A helical minibinder against ribose-5-phosphate isomerase

The starting design is a 64-residue minibinder that rests two helices against its target, ribose-5-phosphate isomerase. No binding was measured, and every structure and outcome described here comes from computational prediction.

Target sequence: MNKVNKIFLGSDHNGFELKEKIKTWLTDWECEFEDMGAYKLNPQDDYPDFIKPVAQAVSENPKESRGIVLGFSGQGEAVVANRYRGVRAAVFYGEPQGVSEVGQKRTDKPKNMIVLSREDDDANVLAIAAGFISDNQAKEALKLWLEAPFRGEERHERRIKKIDL

Starting design: NDEERARLQRRLARLEKEMASHQERYAALAAAGSDPDTLAEKARVELLMQITARQMKEVKAALQ

Predicted complex (target, then binder):
């Protein structure tokens, strides 16, 4: 059984409802989590107030902790999270469409962006664009992301170490 | 105990329903052709099925 890392959740008003649903999914999946807010729907709140505690917690244990942050586009949430040493935030705003010529040449099997964020980049925070995806898209992306391992290849480890130098 | 067993049985039922949904999606995608977007979605659903199958195996073992 894979060790289930502690998961920290954070969201402004735009991601609040999806965050509450994610807590029910994490409970069903028997994942340990801590909700870092918002705890109430407040249309006037500011996303850094809730993302910073998540990023801080992940920064303290980047290998064993995970963050799930939510906002309208997820972009600002990822910007905030990536300011913290050891945090590697990826954005999910839907499954991509179309395969570039480069992608066609590199692989005989399709790649998934969420899985790649884990396998190649050891991403430890996922920023979800609650304004752009359905509940089912978010649920399936989280299931894939939480299950995918870091592959630990030398080139990826080497590149990751350069991020915080 | 009986409460933990009931909890695991409910989880298995949810996983079985989820697997049935994935299987239906996979069959539809297999019939849809070989364009890159369809192949990518088929591969994604395959990963979801593998995860669900592993979880079902773990729950069944815990119920033994």
């Amino acid at each position: 059984m894979n060790k289930v890392n502690k998961i920290f959740l954070g969201s402004d008003h735009n991601g609040f409802e999806l965050k509450e649903k994610i807590k029910t999914w994490l409970t069903d999946w028997e994942c340990e989590f801590e909700d870092m807010g918002a705890y109430k729907l407040n249309p006037q709140d500011d996303y850094p107030d809730f993302i910073k505690p998540v990023a801080q917690a992940v920064s303290e244990n980047p290998k064993e902790s995970r963050g799930i942050v939510l906002g309208f586009s997820g972009q600002g949430e990822a910007v905030v999270a990536n300011r913290y040493r050891g945090v590697r935030a990826a954005v999910f705003y839907g499954e991509p469409q179309g395969v570039s010529e480069v992608g066609q040449k590199r692989t005989d099997k399709p790649k998934n962006m969420i899985v790649l964020s884990r396998e190649d980049d050891d991403a430890n925070v996922l920023a979800i664009a609650a304004g752009f995806i359905s509940d089912n898209q978010a649920k399936e992306a989280l299931k894939l992301w939480l299950e995918a391992p870091f592959r630990g290849e030398e080139r990826h480890e080497r590149r990751i170490k350069k991020i915080d130098l | 105990n009986d409460e933990e067993r009931a909890r695991l049985q409910r989880r298995l039922a949810r996983l079985e329903k989820e697997m049935a949904s994935h299987q239906e999606r996979y069959a539809a995608l297999a019939a849809a052709g070989s364009d890159p977007d369809t192949l990518a979605e088929k591969a994604r659903v395959e990963l979801l099925m593998q995860i669900t199958a592993r979880q079902m195996k773990e729950v069944k073992a815990a119920l033994q």

The binder's first helix makes salt bridges: R7 and R11 with target E30, R14 with D28, E18 with K143, and R25 with E140. The second helix supplies the packing, with L47, L48 and I51 around target L144, flanked by R44 and R54. Near its beginning, P36 and D37 meet the target loop from Q97 to V99. Each design is compared with the parent, meaning the best design up to that point, and substitutions always refer to the binder.

The first design is R44S. In the parent, R44 lies against target E95 and L144 and forms a salt bridge with E140. The variant is predicted to bind far worse, and the model cannot place it reliably on the target. Serine has neither the reach nor the charge of arginine, so it probably gives up packing and charge pairing at once.

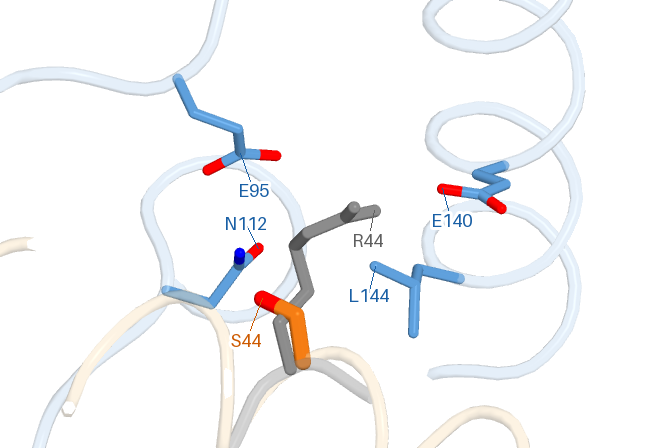
R44S overlaid on the parent's pose near target E95, E140 and L144, with the old side chain gray, the new one orange and target residues blue. Only one of the repeated predictions is pictured each time, with dashes for its possible hydrogen bonds; some don't hold up in repeat predictions, and the text doesn't count them.

In D35S/A43N/Q55M, the replaced D35 is a loop residue with no lasting target contact, A43 rests on target P110, and Q55 only grazes K143 and E147. The modelled interface improves, and this design becomes the parent. S35 still makes no stable contact, N43 stays on P110, and M55 packs against target W29. Binder R11 also gains a hydrogen bond to the D28 backbone, and E18 a salt bridge with K139. Methionine on an aromatic ring is a plausible source of the gain, though the three substitutions are not separated.

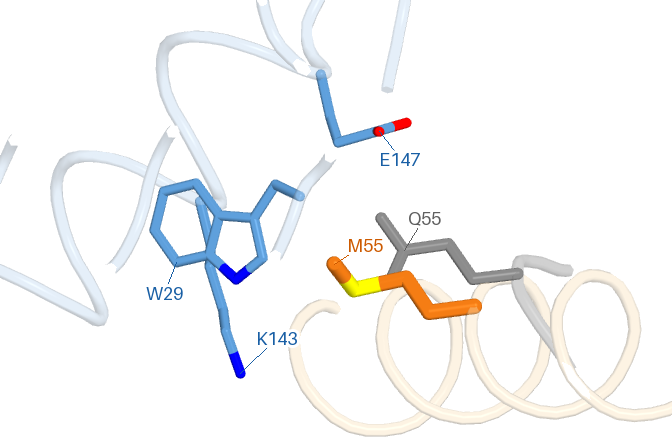
Q55M with target W29, K143 and E147.

E18Y/N43D/I51V alters both helices. E18 pairs with target K139 and K143, N43 touches P110, and I51 sits against K143, L144 and E147. Predicted affinity decreases sharply, and no dependable pose emerges. Tyrosine removes a negative charge beside the lysines, valine shortens a packing side chain, and aspartate adds a charge next to proline. Any of these could contribute.

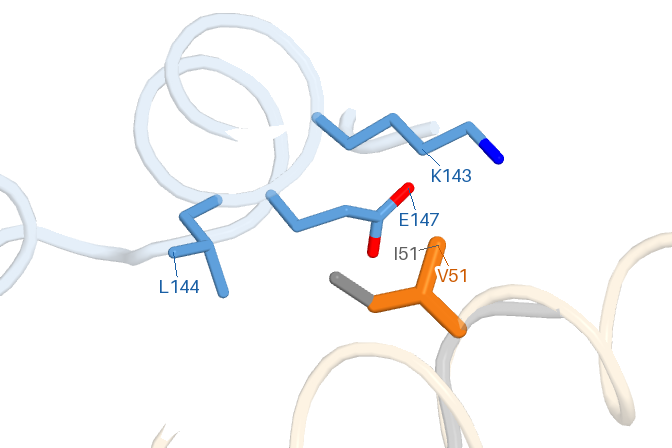
I51V overlaid on the parent's pose, with target K143, L144 and E147.

R54Y replaces the second-helix arginine that forms a salt bridge with target E147. This design underperforms badly in silico, leaving its position on the target uncertain. A neutral, rigid ring cannot reproduce the charge pair, which suggests that E147 needs a positive partner here.

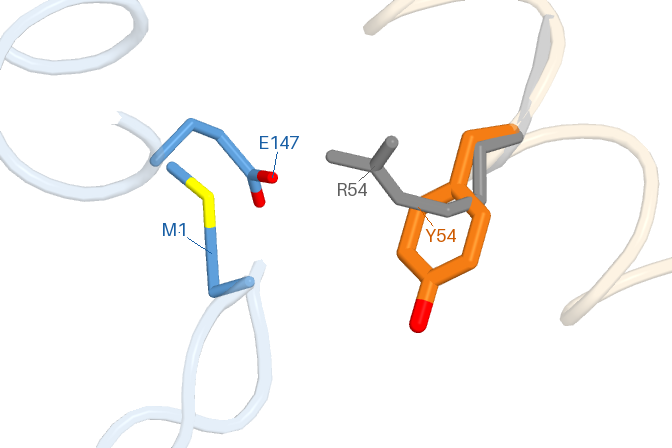
R54Y overlaid on the parent's pose, with target M1 and E147.

The next design, E18R/N43S/L47I, changes the glutamate paired with target K139 and K143, the asparagine on P110, and a leucine packed against L144. It is predicted to bind much more weakly and has no trustworthy pose. Arginine would face the lysines with a like charge, a likely penalty, although the branching of isoleucine or the smaller serine may also matter.

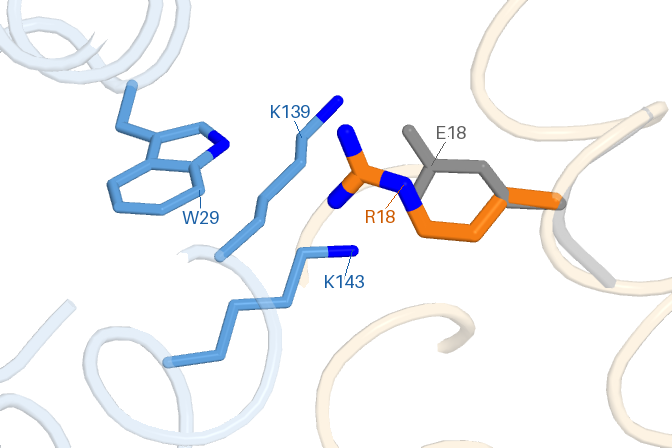
E18R overlaid on the parent's pose, with target W29, K139 and K143.

H22Y exchanges a first-helix histidine that only brushes target E140. Predicted affinity increases, and the substitution is carried forward. Y22 forms a hydrogen bond with target K143. The longer side chain appears to bring its hydroxyl within reach of a lysine that binder E18 already engages.

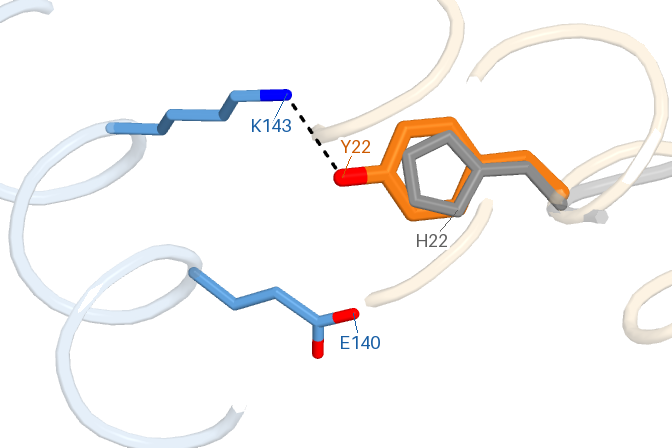
H22Y with target E140 and K143.

R7K/R14Q/P36D acts on the arginines bridging to target E30 and D28, and on the proline resting against V99 and Q104. The modelled interface deteriorates greatly. K7 has no stable partner, Q14 just skims K139, and D36 retains only V99. A hydrogen bond from binder T52 to K143 reappears but does not compensate. Losing the salt bridges to the acidic patch is a reasonable explanation, though P36D may share the cost.

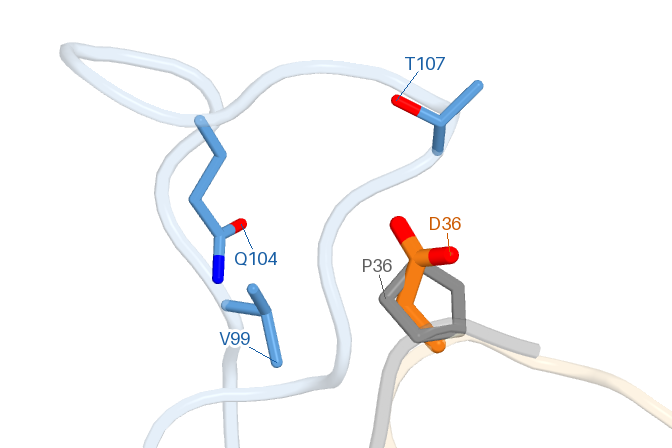
P36D with target V99, Q104 and T107.

P36R changes that proline alone, again starting from its contacts with target V99 and Q104. Predicted binding is essentially unchanged, so the parent is kept. R36 lies along V99, E101 and P110 and forms hydrogen bonds with Q104 and the D108 backbone. Binder L39 and A40 settle onto P110 while N43 leaves it. The added contacts bring no clear benefit, and the structure does not show why.

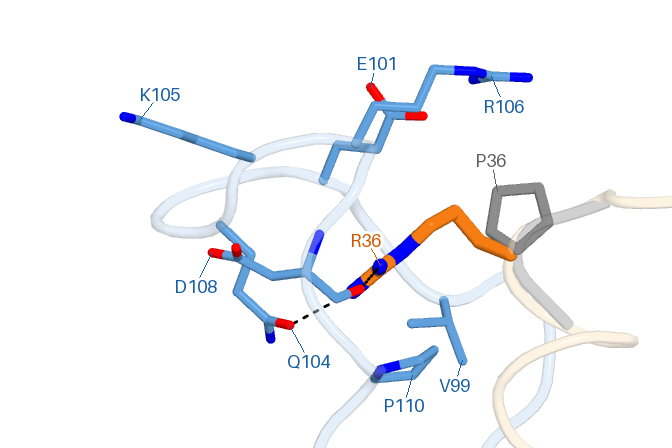
P36R with surrounding target residues, including V99, E101, Q104, D108 and P110.

In D37A/A40T/R44S, the original D37 touches target Q97 and forms a hydrogen bond with the G98 backbone, A40 is at the fringe of P110, and R44 spans E95, E140 and L144. The design is predicted to bind far worse. A37 keeps Q97 but loses the hydrogen bond, T40 makes only glancing contacts from P110 to N112, and binder L39 packs against P110. S44 finds a hydrogen bond with N112 in place of all the arginine's contacts. Since R44S is very costly alone, it could account for much of this loss.

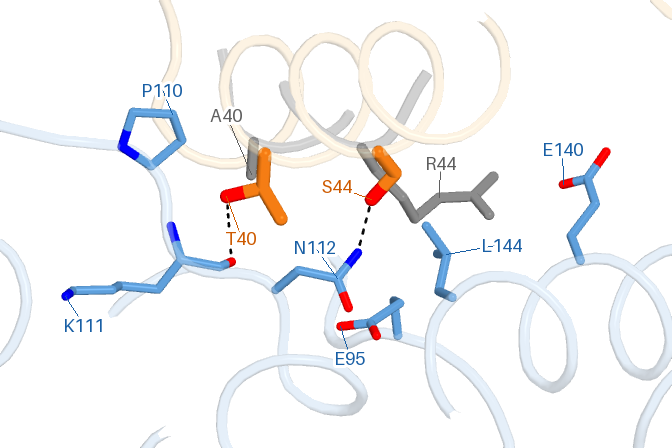
R44S and A40T with target E95, P110, K111, N112, E140 and L144.

T52D/R54K changes two second-helix residues: T52, which in the current parent makes only slight contact with target K143, and R54, the partner of E147. It outperforms the parent in silico and takes its place. D52 forms a salt bridge with K143, and K54 preserves the one with E147. The new charge pair is the likelier source of the gain, but neither substitution is tried alone. Set beside R54Y, the result suggests that position 54 needs positive charge more than arginine specifically.

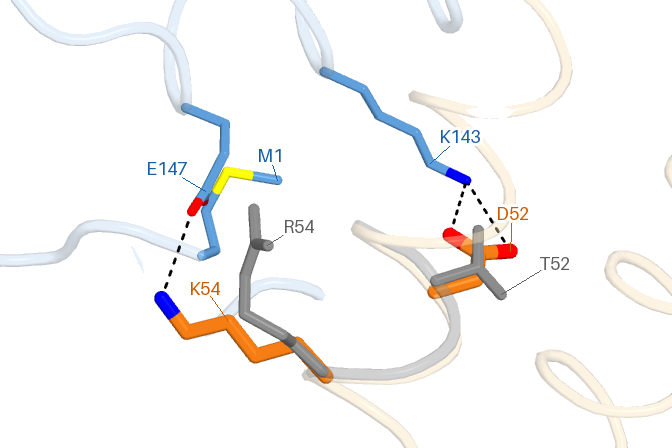
R54K and T52D with target M1, K143 and E147.

E18D/A40E/I51K shortens the glutamate that reaches target K139 and K143, and puts charges in place of A40, at the edge of P110, and I51, packed on K143, L144 and E147. Predicted affinity decreases steeply. The binder adopts a different pose, in which D18 pairs with target K23 and touches Y39 but lies near the like charges of target E20 and D35. K51 meets target E32 and F33, and E40 has no lasting contact. Lysine may be unsuited to the original nonpolar contact at position 51, and aspartate may be too short at 18, but their effects cannot be separated.

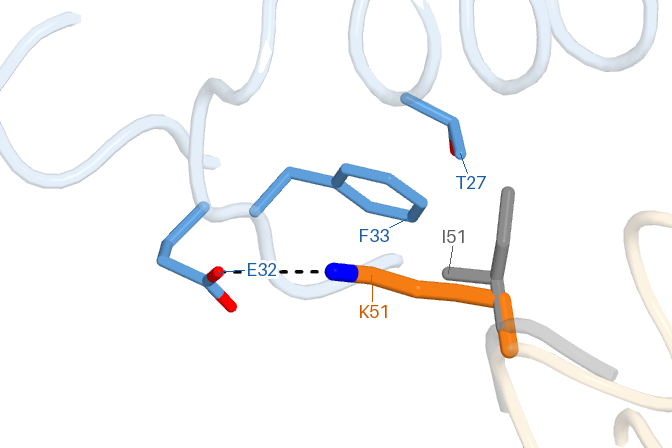
I51K with target T27, E32 and F33, with the parent overlaid on the variant's pose.

L48K replaces a leucine nestled among target E140, K143 and L144. The variant is predicted to bind much more weakly, with no reliable placement. Although E140 is nearby, lysine would probably bury a charge against L144 and close to K143. The leucine seems to fit because it covers L144 and the nonpolar stems of the charged residues.

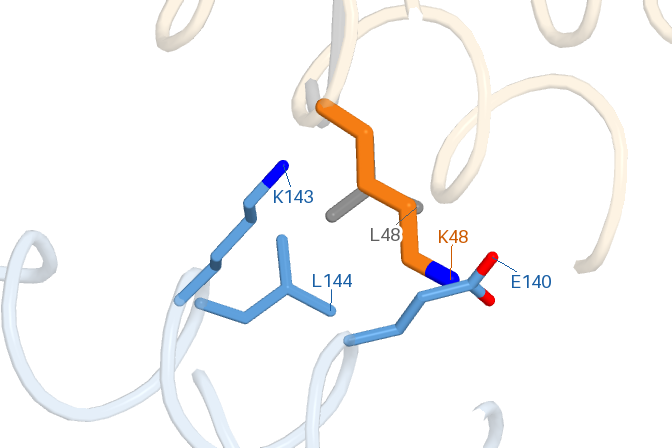
L48K overlaid on the parent's pose, with target E140, K143 and L144.

E18R/R44L reverses the charge facing target K139 and K143 and swaps out the arginine contacting E95, E140 and L144. It underperforms by a wide margin in silico, and the model settles on no convincing pose. Leucine could offer packing but cannot pair with E140, while R18 would be expected to repel the lysines. Either could explain the result.

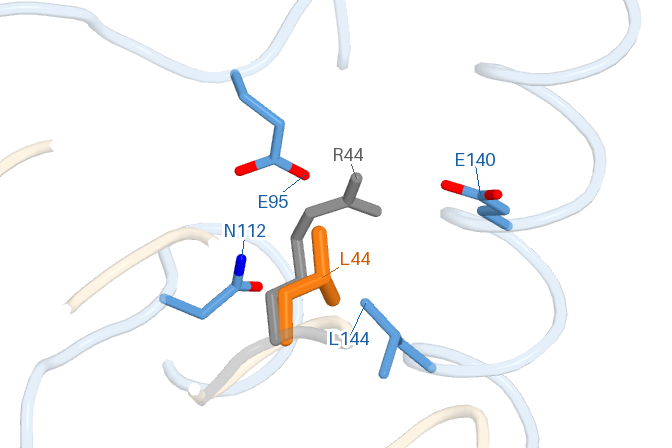
R44L overlaid on the parent's pose, with target E95, E140 and L144.

R7K/E18L changes the partners of target E30 and of K139 and K143. The modelled interface deteriorates severely. K7 again fails to hold E30, and L18 only grazes K143. Binder R44 gains a salt bridge with E95, but D52 loses its bridge to K143 and P36 leaves Q104. The loss of charge pairing thus extends beyond the substituted positions, which probably adds to the cost.

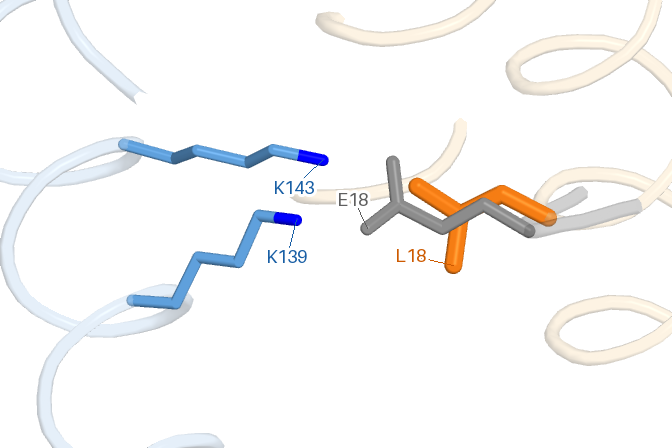
E18L with target K139 and K143.

R11Q/Y22F involves two first-helix residues. R11 lies across target D28 and E30, with a hydrogen bond to the D28 backbone and a salt bridge to E30, while Y22 bonds to K143. The design is predicted to bind far worse, and its pose is unresolved. Glutamine lacks the charge and phenylalanine the hydroxyl, so both polar attachments are plausibly weakened.

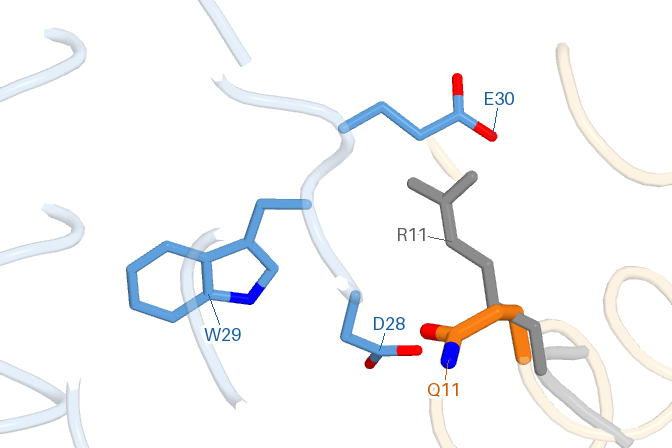
R11Q overlaid on the parent's pose, with target D28, W29 and E30.

R25K replaces the first-helix arginine that forms a salt bridge with target E140. Predicted affinity stays about level, and the parent is retained. K25 makes no persistent contact, while binder Y22 gains a hydrogen bond with E140. That bond, with R44 still paired to E140, may explain why this salt bridge can be spared.

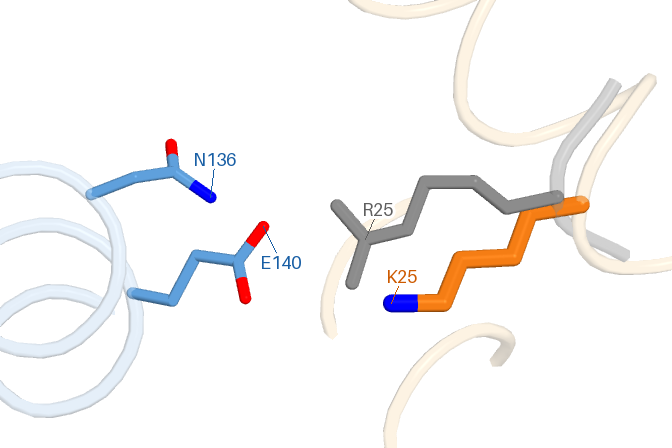
R25K with target N136 and E140.

E18S/Y22H replaces the glutamate paired with target K139 and K143 and returns the tyrosine bonded to K143 to histidine. It is predicted to bind much more weakly. S18 only skims K143, and H22 has marginal contact with E140 and K143. The reversal presumably gives back the earlier gain from H22Y, and serine is too short and uncharged to replace the salt bridges.

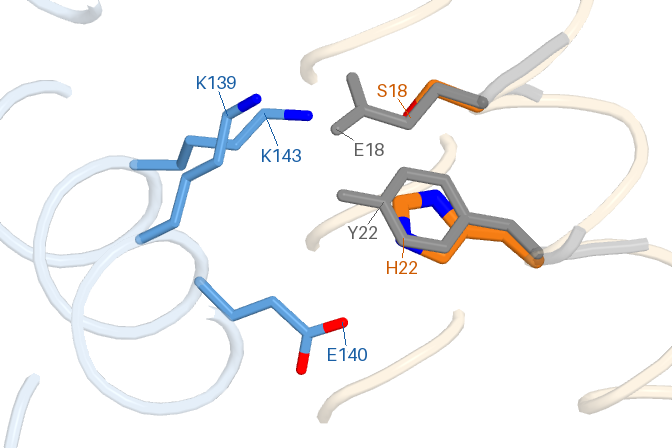
E18S and Y22H with target K139, E140 and K143.

The best design overall carries H22Y/D35S/A43N/T52D/R54K/Q55M. It has a confidently modelled interface and is predicted to bind far better than the starting design.

Final design: NDEERARLQRRLARLEKEMASYQERYAALAAAGSSPDTLAEKNRVELLMQIDAKMMKEVKAALQ

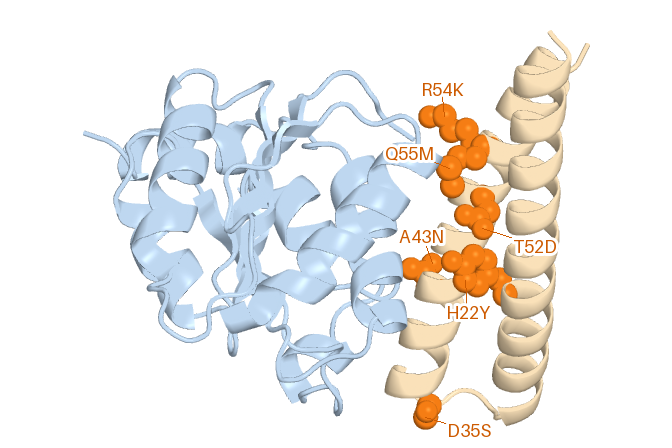
The final complex, with the target pale blue, the binder pale orange and the side chains that differ from the start shown as orange spheres.

The predictions favor a nonpolar center on target L144, ringed by complementary charges. Binder L47, L48 and I51 form that center, and M55 extends it to W29. Single substitutions give the clearest support to leucine at 48, arginine at 44 for E140, a positive residue at 54 for E147, and tyrosine at 22 for K143. Target K143 also takes the acidic E18 and D52, with E18 reaching K139 as well. Every design that replaces E18 fares much worse in the model, though always alongside other substitutions. The same caveat applies to R7, R11 and R14, which cover target D28 and E30.

Position 25 tolerates lysine and position 36 arginine, without predicted gain. The results argue against putting charge into the nonpolar center, shortening or neutralizing the main salt-bridge partners, and facing the target's lysines with a positive side chain.